# Side-chain replacements in a nanobody against regucalcin

The target is regucalcin from Cherax quadricarinatus.

Target sequence: MPDGMTIDIDGNLWVACFFGRQVICVDPKEAKVIRKIAIPSKNVTSVCWGGKDYSTLYVTSGALMTTPEERAAYPSSGGTFAVTGLGTKGTPPVNYKVNLDKLK

Starting nanobody, numbered sequentially rather than by an antibody scheme: QVQLQESGGGLVQPGGSLRLSCAASGSLASINEVGWYRQAPGKQREQVATITSGGTTNYADSVKGRFTISRDNAKNTVYLQMNSLKPEDTAVYYCNAEKQRTPYIWDYSWGQGTQVTVSS

In silico complex, binder last:
């Protein structure tokens, strides 16, 4: 499922930074940002793993309320970015949310 | 999906030169923009130079006049010629490609990086 954050196989968090034009990778045990990936779009809204072997980070973005200057500078605003070459991957999406409901 | 492979990094003395190569899988001509980025230890990754499919270039102020980005569509390769290298140019250099796959989906691919070390 798309979400504002997701986890990779190393247990690190990947977080969509809505106003930051980036996705960050956070080590949750150290509470440290360990990577930053610039996304050429005004709003970065969600992240999820997909593609072959779940090694592609899909990043959604928004273009709502963009100015003409912003649209010229970031013409890919509102698009989805298939980010590859990150050196890590996610896990297959399963009925994760449904399974959590069963435990409750 | 574009795969990128950087090469050409190494150890060089101040004032020296290196030429980095970024080889793209598939057709470079179909890639909207390719860029070189760098990340020094303890710093955020920063844009160094970009080149569009139309040949428009952009450079960070810190490298203007010393670095030149170019593309060779026949070899599917983008180059970064780095002259007058300084110790502050020491970093891992990454290639990035931005390609519009559909009106709604952009491929945004990173290479694995190549180390450039400038020291006496």
């Amino acid at each position: 499922m798309p979400d504002g954050m997701t986890i990779d196989i190393d247990g690190n968090l990947w977080v969509a930074c809505f106003f930051g034009r980036q996705v960050i990778c956070v080590d949750p045990k150290e509470a440290k940002v360990i990577r930053k990936i610039a996304i050429p779009s005004k709003n970065v809204t969600s992240v999820c793993w997909g593609g072959k072997d779940y090694s592609t980070l899909y990043v959604t973005s928004g273009a709502l309320m963009t100015t003409p200057e912003e649209r010229a500078a970031y013409p890919s605003s509102g698009g989805t970015f298939a980010v590859t070459g990150l050196g890590t991957k996610g896990t297959p999406p399963v009925n994760y949310k449904v399974n959590l409901d069963k435990l409750k | 999906q574009v795969q990128l492979q950087e090469s050409g990094g190494g150890l060089v003395q101040p004032g020296g030169s290196l030429r980095l190569s970024c080889a793209a899988s598939g057709s470079l001509a179909s890639i909207n923009e390719v860029g070189w980025y760098r990340q020094a230890p303890g710093k955020q990754r920063e844009q160094v130079a970009t080149i569009t499919s139309g040949g428009t270039t952009n450079y960070a102020d810190s490298v203007k006049g010393r670095f030149t980005i170019s593309r060779d569509n026949a070899k599917n390769t983008v180059y970064l010629q780095m002259n007058s290298l300084k110790p502050e140019d020491t970093a891992v250099y990454y290639c990035n490609a931005e390609k519009q796959r559909t009106p709604y989906i952009w491929d945004y691919s990173w290479g694995q990086g190549t180390q450039v070390t400038v020291s006496s």

Every structure and outcome here is a computed prediction, with no measured affinity behind it.

## CDR3 and the target strand from T80 to V83

The first variant combines R101->W and D107->S in the nanobody's CDR3, and it ranks lower than the starting sequence. Both original residues only graze target A82, yet the variant has no reliable pose on the target. Such light contacts do not explain the loss, though removing two charges might alter how the loop behaves. The starting sequence remains the working design, against which each variant is built and compared.

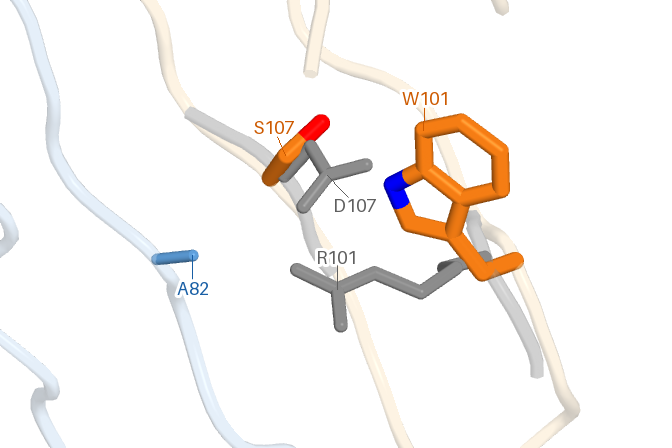
R101->W and D107->S near target A82, with old side chains in gray, new ones in orange and target residues in blue. Here and below, any dashes link polar atoms that lie close in one sampled model; the discussion ignores those that don't recur across predictions.

Next come Y104->L, D107->F and Y108->S, which together are predicted to impair binding. In the working design, Y104 forms a backbone hydrogen bond with target T80. Y108 pairs its backbone with target A82 and T84, hydrogen-bonds to the backbone of target A38, and rests against target I39, P40, F81 and V83. Serine is too small to cover that hydrophobic patch, which may be one reason no dependable complex emerges.

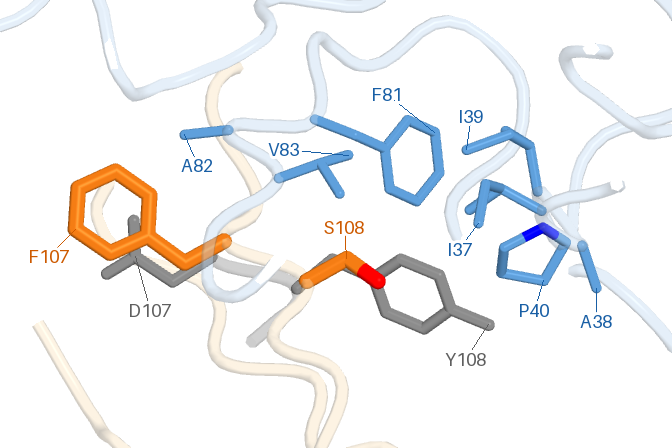
Y108->S and D107->F beside target I37 to P40 and F81 to V83.

With Y104->F, D107->S and S109->A, predicted affinity falls. The variant cannot be placed with confidence. Alanine lacks the hydroxyl with which S109 can hydrogen-bond to target T84, while phenylalanine should still permit the backbone bond at 104. The three effects cannot be separated.

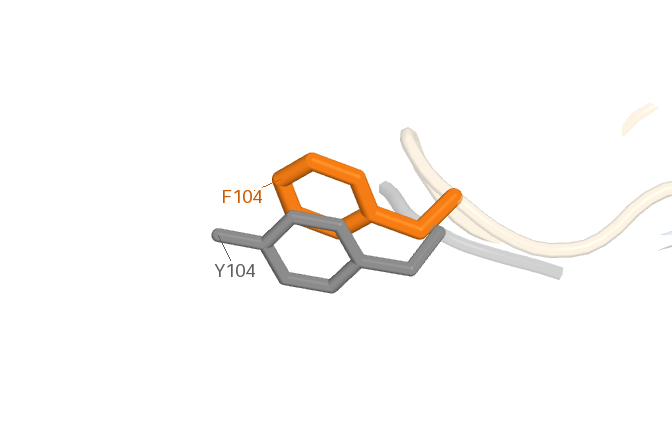
Y104->F, with no target residue close enough to be drawn.

The combination of Y104->W, I105->S and Y108->K is predicted to be deleterious. I105 makes only glancing contact with target T80, whereas Y108 lies on a nonpolar surface. Burying a lysine charge there is probably costly, although the variant yields no trustworthy structure in which to check this.

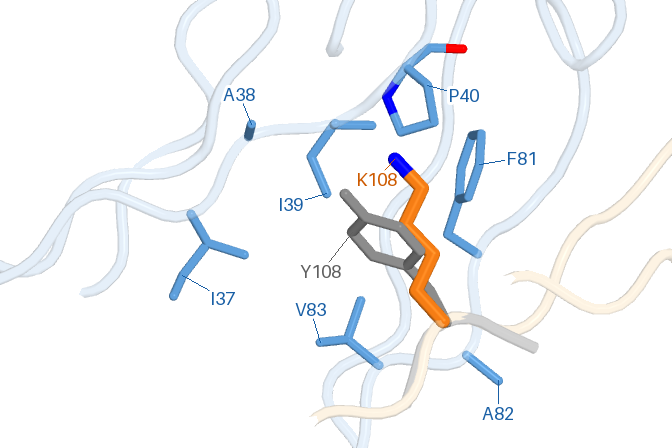
Y108->K near target I39, P40, F81 and V83, with the variant laid onto the working design's pose.

Pairing R101->E with Y108->R also ranks lower. The first replacement reverses a charge at the fringe of the interface, and the second brings a charge to the patch around target F81 and V83. None of the target residues that Y108 touches is acidic, so arginine has no obvious partner. The pose becomes uncertain.

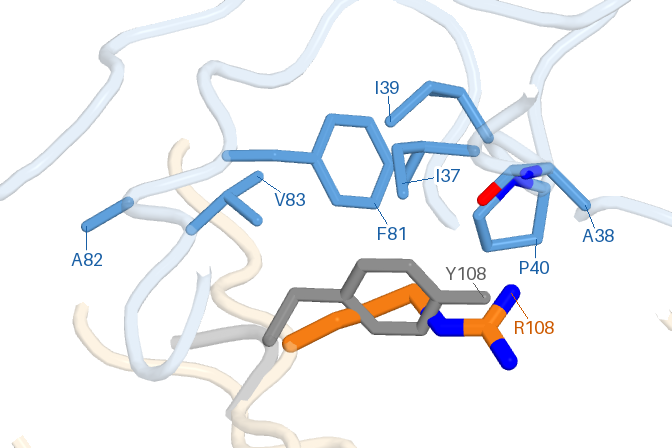
Y108->R near target I39, P40, F81 and V83, overlaid on the working design's pose.

Predicted affinity drops when T56->S in CDR2 joins Y104->F and Y108->E. T56 has no lasting contact with the target, and the variant has no credible binding mode. Since variants carrying lysine, arginine or glutamate at 108 all lose ground, the patch plausibly disfavors charge of either sign, though each carries other replacements too.

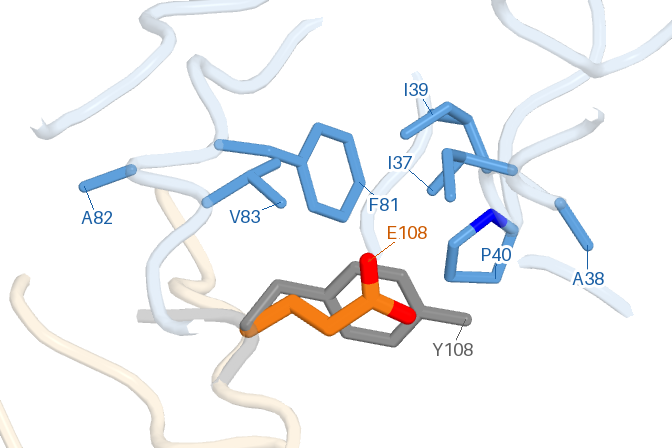
Y108->E near target A38 to P40 and F81 to V83, superposed on the working design's pose.

## CDR3 between target T80 and T84

A variant with Y104->L and S109->Y is predicted to weaken binding. The original residues hydrogen-bond to target T80 and T84, at opposite ends of the paired strand, and the variant finds no settled position. Tyrosine may be too bulky to stand in for serine, or the loop may depend on Y104 in a way its backbone contact does not reveal.

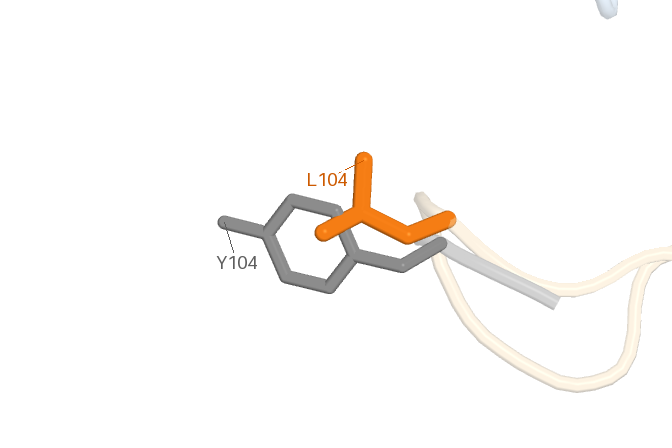
Y104->L, shown without target residues because none lies near enough.

R101->M together with Y104->N ranks below the working design. R101 merely brushes target A82, and asparagine could in principle keep the backbone bond to target T80. The old contacts therefore do not account for the absence of a reliable pose.

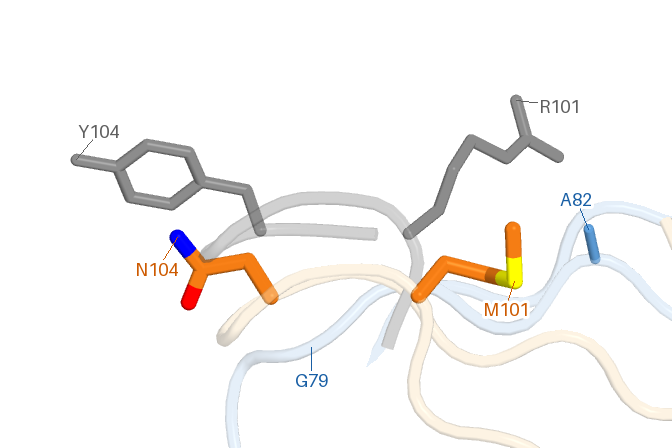
Y104->N and R101->M with target G79 and A82.

The replacements Y104->D, D107->K and Y108->L are predicted to be deleterious as a set. They add a negative charge at 104, reverse the charge at 107 and trade the ring at 108 for a smaller hydrophobic group. No convincing complex results. Leucine is chemically reasonable next to target V83, and this variant cannot show how it would fare apart from the charge changes.

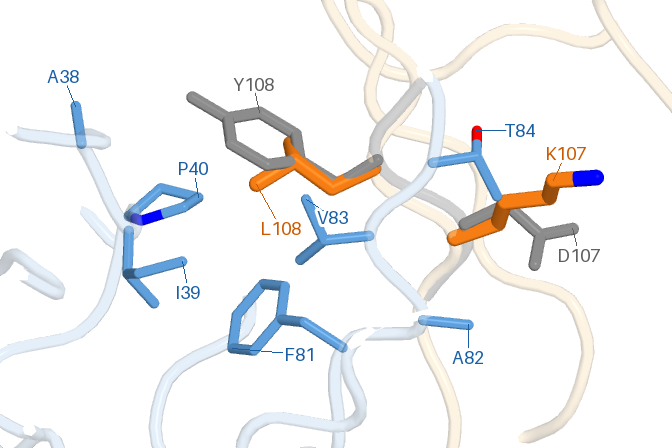
Y108->L and D107->K beside target A38 to P40 and F81 to T84.

For R101->K, Y108->T and S109->Y, predicted affinity declines. Lysine preserves the charge at 101, but threonine offers much less surface to target I39, P40 and F81, and a large ring takes the place of serine beside target T84. Either of the latter changes could contribute to the poorly defined pose.

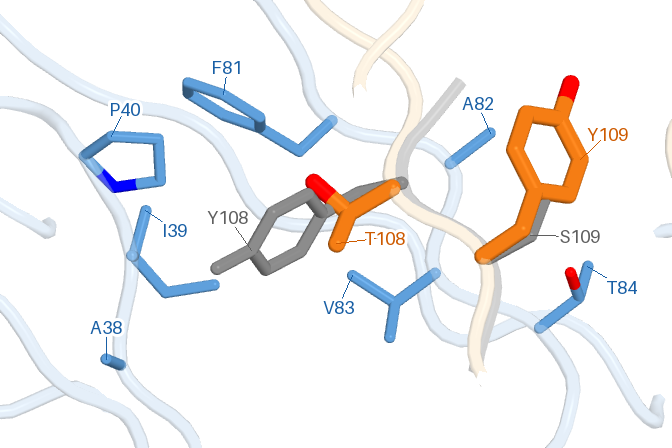
Y108->T and S109->Y near target F81 to T84, with the variant placed on the working design's pose.

Introducing both Y108->R and S109->R is predicted to impair binding. Long, positively charged side chains now occupy positions that served hydrophobic packing and a hydrogen bond to target T84. With no salt-bridge partner among the old contacts, there seems little to repay the cost of stripping water from them. The model cannot dock this variant reliably.

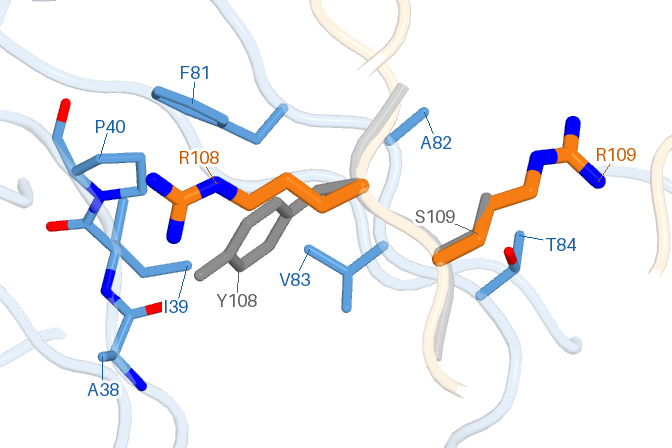
Y108->R and S109->R near target P40 and F81 to T84, laid onto the working design's pose.

The variant carrying Y104->W, Y108->W and S109->P ranks lower. Tryptophan keeps positions 104 and 108 aromatic but needs more room. Proline removes the hydroxyl at 109 and constrains the backbone right beside the pairing with target A82 and T84. Crowding or backbone strain could explain why no clear pose is found.

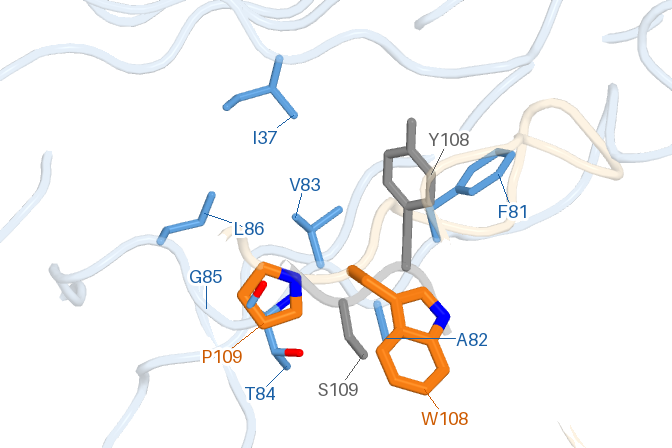
Y108->W and S109->P near target I37 and F81 to L86, overlaid on the working design's pose.

## The patch around target P40, F81 and V83

Combining T52->E in CDR2 with E98->F and Y108->L in CDR3 is predicted to improve binding. E98 only skims target P40, S76 and F81, whereas F98 packs against P40 and F81. L108 keeps the backbone bonds to target A82 and T84 and the packing on V83, while giving up tyrosine's contacts with A38, I39, P40 and F81. Position 52 has no steady target contact before or after.

A likely reading is that phenylalanine removes a charge from the edge of the hydrophobic patch and takes over part of the surface that tyrosine vacates. No replacement is isolated, but Y108 is evidently dispensable in this setting. All three are carried into the new working design.

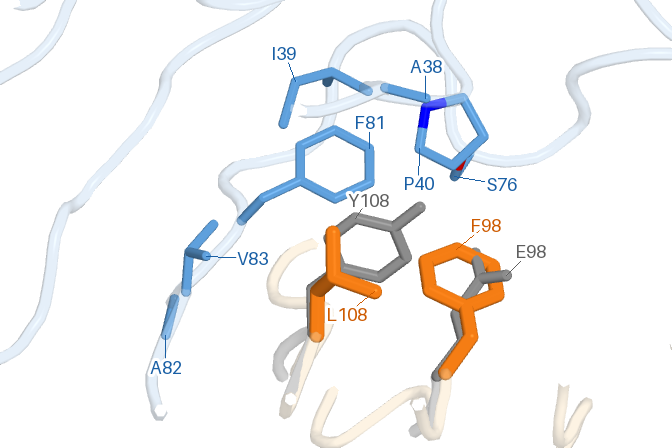
Y108->L and E98->F against target A38 to P40, S76 and F81 to V83.

With Y104->N, I105->L and L108->G, predicted affinity falls sharply. Glycine has no side chain to lay against target V83, and its flexibility may loosen the backbone pairing with target A82 and T84. The residues facing target T80 change as well, so the disappearance of a reliable pose cannot be pinned on glycine alone.

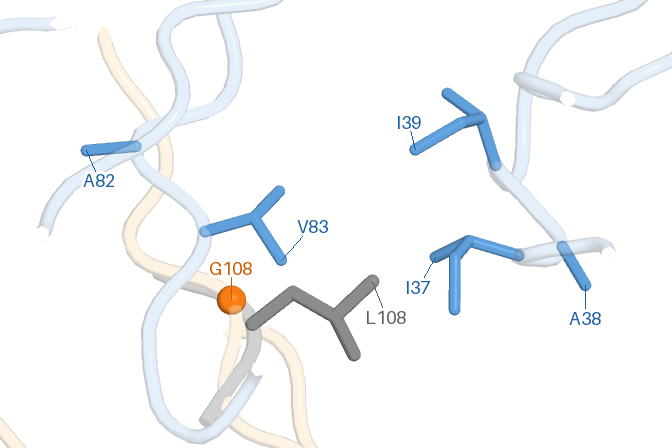
L108->G near target I37, A38, I39, A82 and V83.

W106->V, D107->I and L108->F together rank far lower. W106 packs against target S76 and F81 while its backbone bonds to target T80 and A82. Valine probably cannot span the same surface, and a ring at 108 might now compete for space with F98. These remain inferences, since the variant's placement is uncertain.

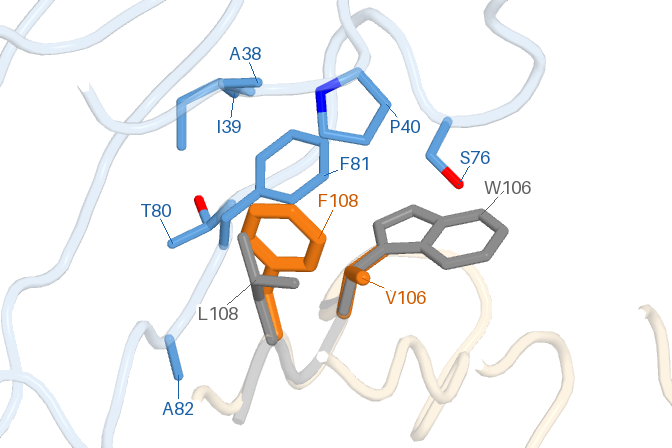
L108->F and W106->V beside target A38 to P40, S76 and T80 to A82.

The pair R101->W and I105->Q is predicted to be strongly deleterious. The original residues make only faint contact with target A82 and T80, respectively, which does not explain so large a drop or the lack of a dependable complex. They may help shape CDR3 itself.

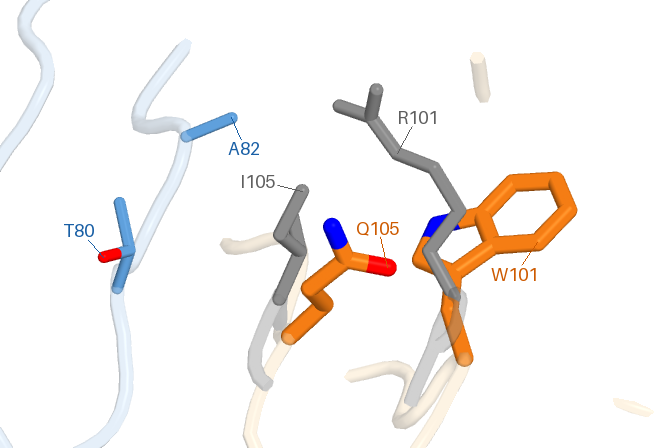
I105->Q and R101->W next to target T80 and A82.

A variant with F98->I and S109->N ranks lower than the working design. Where F98 packs on target P40 and F81, I98 only grazes P40. N109 retains the hydrogen bond to target T84. In the nanobody framework, W110 moves from target G85 to target I37 and A38, Q1 loses a hydrogen bond to target T84, and R45 no longer sits near the like charge of target R35.

Thinner packing at 98 is the most apparent cost, suggesting that a broad ring suits this patch better than a branched chain. The working design keeps F98 and S109.

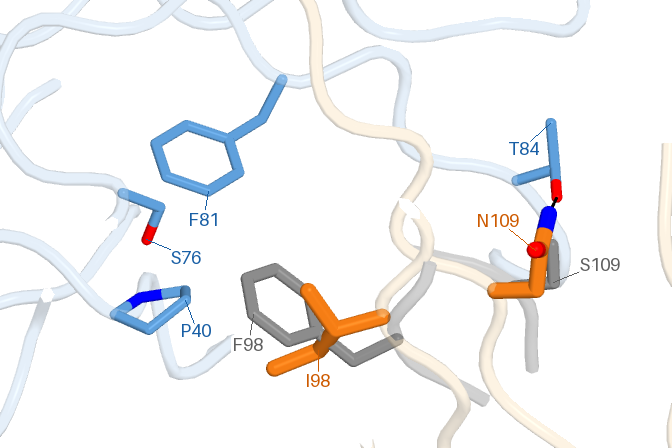
F98->I and S109->N with target P40, S76, F81 and T84.

## The target loops from I39 to P40 and Y74 to G79

Predicted affinity rises with T102->S and W106->Y. Like tryptophan, Y106 packs against target S76 and F81 and keeps the backbone bonds to target T80 and A82, and it also reaches target G79. The narrower ring may fit this loop more closely. Neither residue at 102 contacts the target consistently, although an indirect contribution is possible. Both replacements enter the working design.

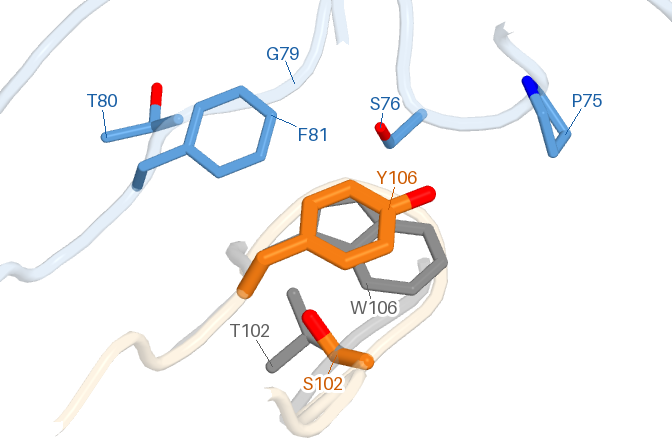
W106->Y and T102->S near target P75, S76 and G79 to F81.

L28->I and E33->N in CDR1, along with T56->S in CDR2, are predicted to be beneficial. E33 has no steady target contact, but N33 packs on target P40. Positions 28 and 56 remain without lasting contacts. The pose also shifts: framework Y37 now packs on target I37 and hydrogen-bonds to the backbone of target A38, and framework Q44 packs on target R35. The nanobody's Q1 loses its contacts with target A82 and T84.

A shorter, neutral side chain at 33 may let the nanobody settle closer to the hydrophobic patch, though the gain belongs to the three replacements jointly. All are kept.

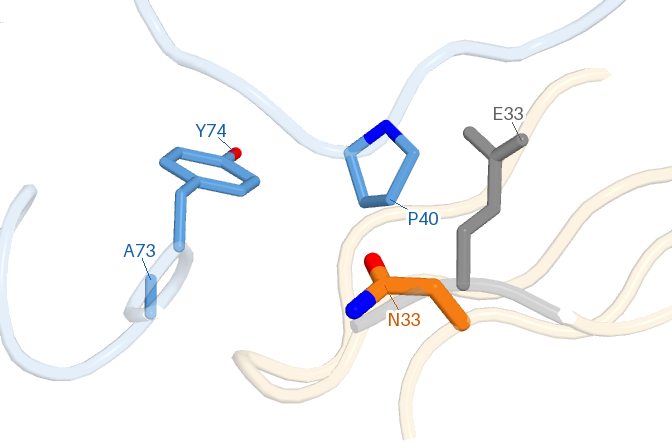
E33->N near target P40, A73 and Y74, with the previous binder laid onto the new pose.

## The complete interface

This last working design is the best overall, ranking far higher than the start, and its interface is predicted with confidence. It carries L28->I, E33->N, T52->E, T56->S, E98->F, T102->S, W106->Y and Y108->L.

Final sequence: QVQLQESGGGLVQPGGSLRLSCAASGSIASINNVGWYRQAPGKQREQVATIESGGSTNYADSVKGRFTISRDNAKNTVYLQMNSLKPEDTAVYYCNAFKQRSPYIYDLSWGQGTQVTVSS

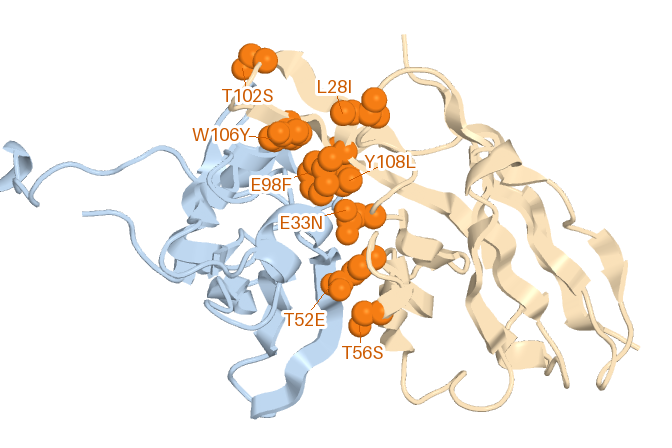
The whole final complex, with the target in pale blue, the binder in pale orange and side chains that differ from the start as orange spheres.

The predictions favor a CDR3 that pairs with the edge of the target's strand, with Y104, Y106 and L108 making backbone bonds to target T80 and A82, and framework W110 bonding to the backbone of target T84. Beside this pairing, they favor hydrophobic cover. An aromatic ring at 98 spans target I39, P40, F81 and V83, leucine at 108 packs on V83, and tyrosine at 106 lies against target S76, G79 and F81.

Around that core, the modelled interface is more polar. Neutral N33 rests on target P40. E52, which has no steady contact when first introduced, forms a salt bridge with target R21 in the final pose and both hydrogen-bonds to and packs on target Y74. Its neighbor S53 bonds to the backbone of target A73. Framework Y37, Q44, R45 and Q47 engage the target strand from R35 to A38.

The predictions argue against charged or very small residues at 108, losing the ring at 98 or 106, and bulky residues or proline at 109. They also favor leaving R101, Y104, I105, D107 and S109 alone, since every variant that changes any of them ranks lower. Because the replacements always come in groups, these are preferences inferred from combinations, and the contribution of any single side chain remains uncertain.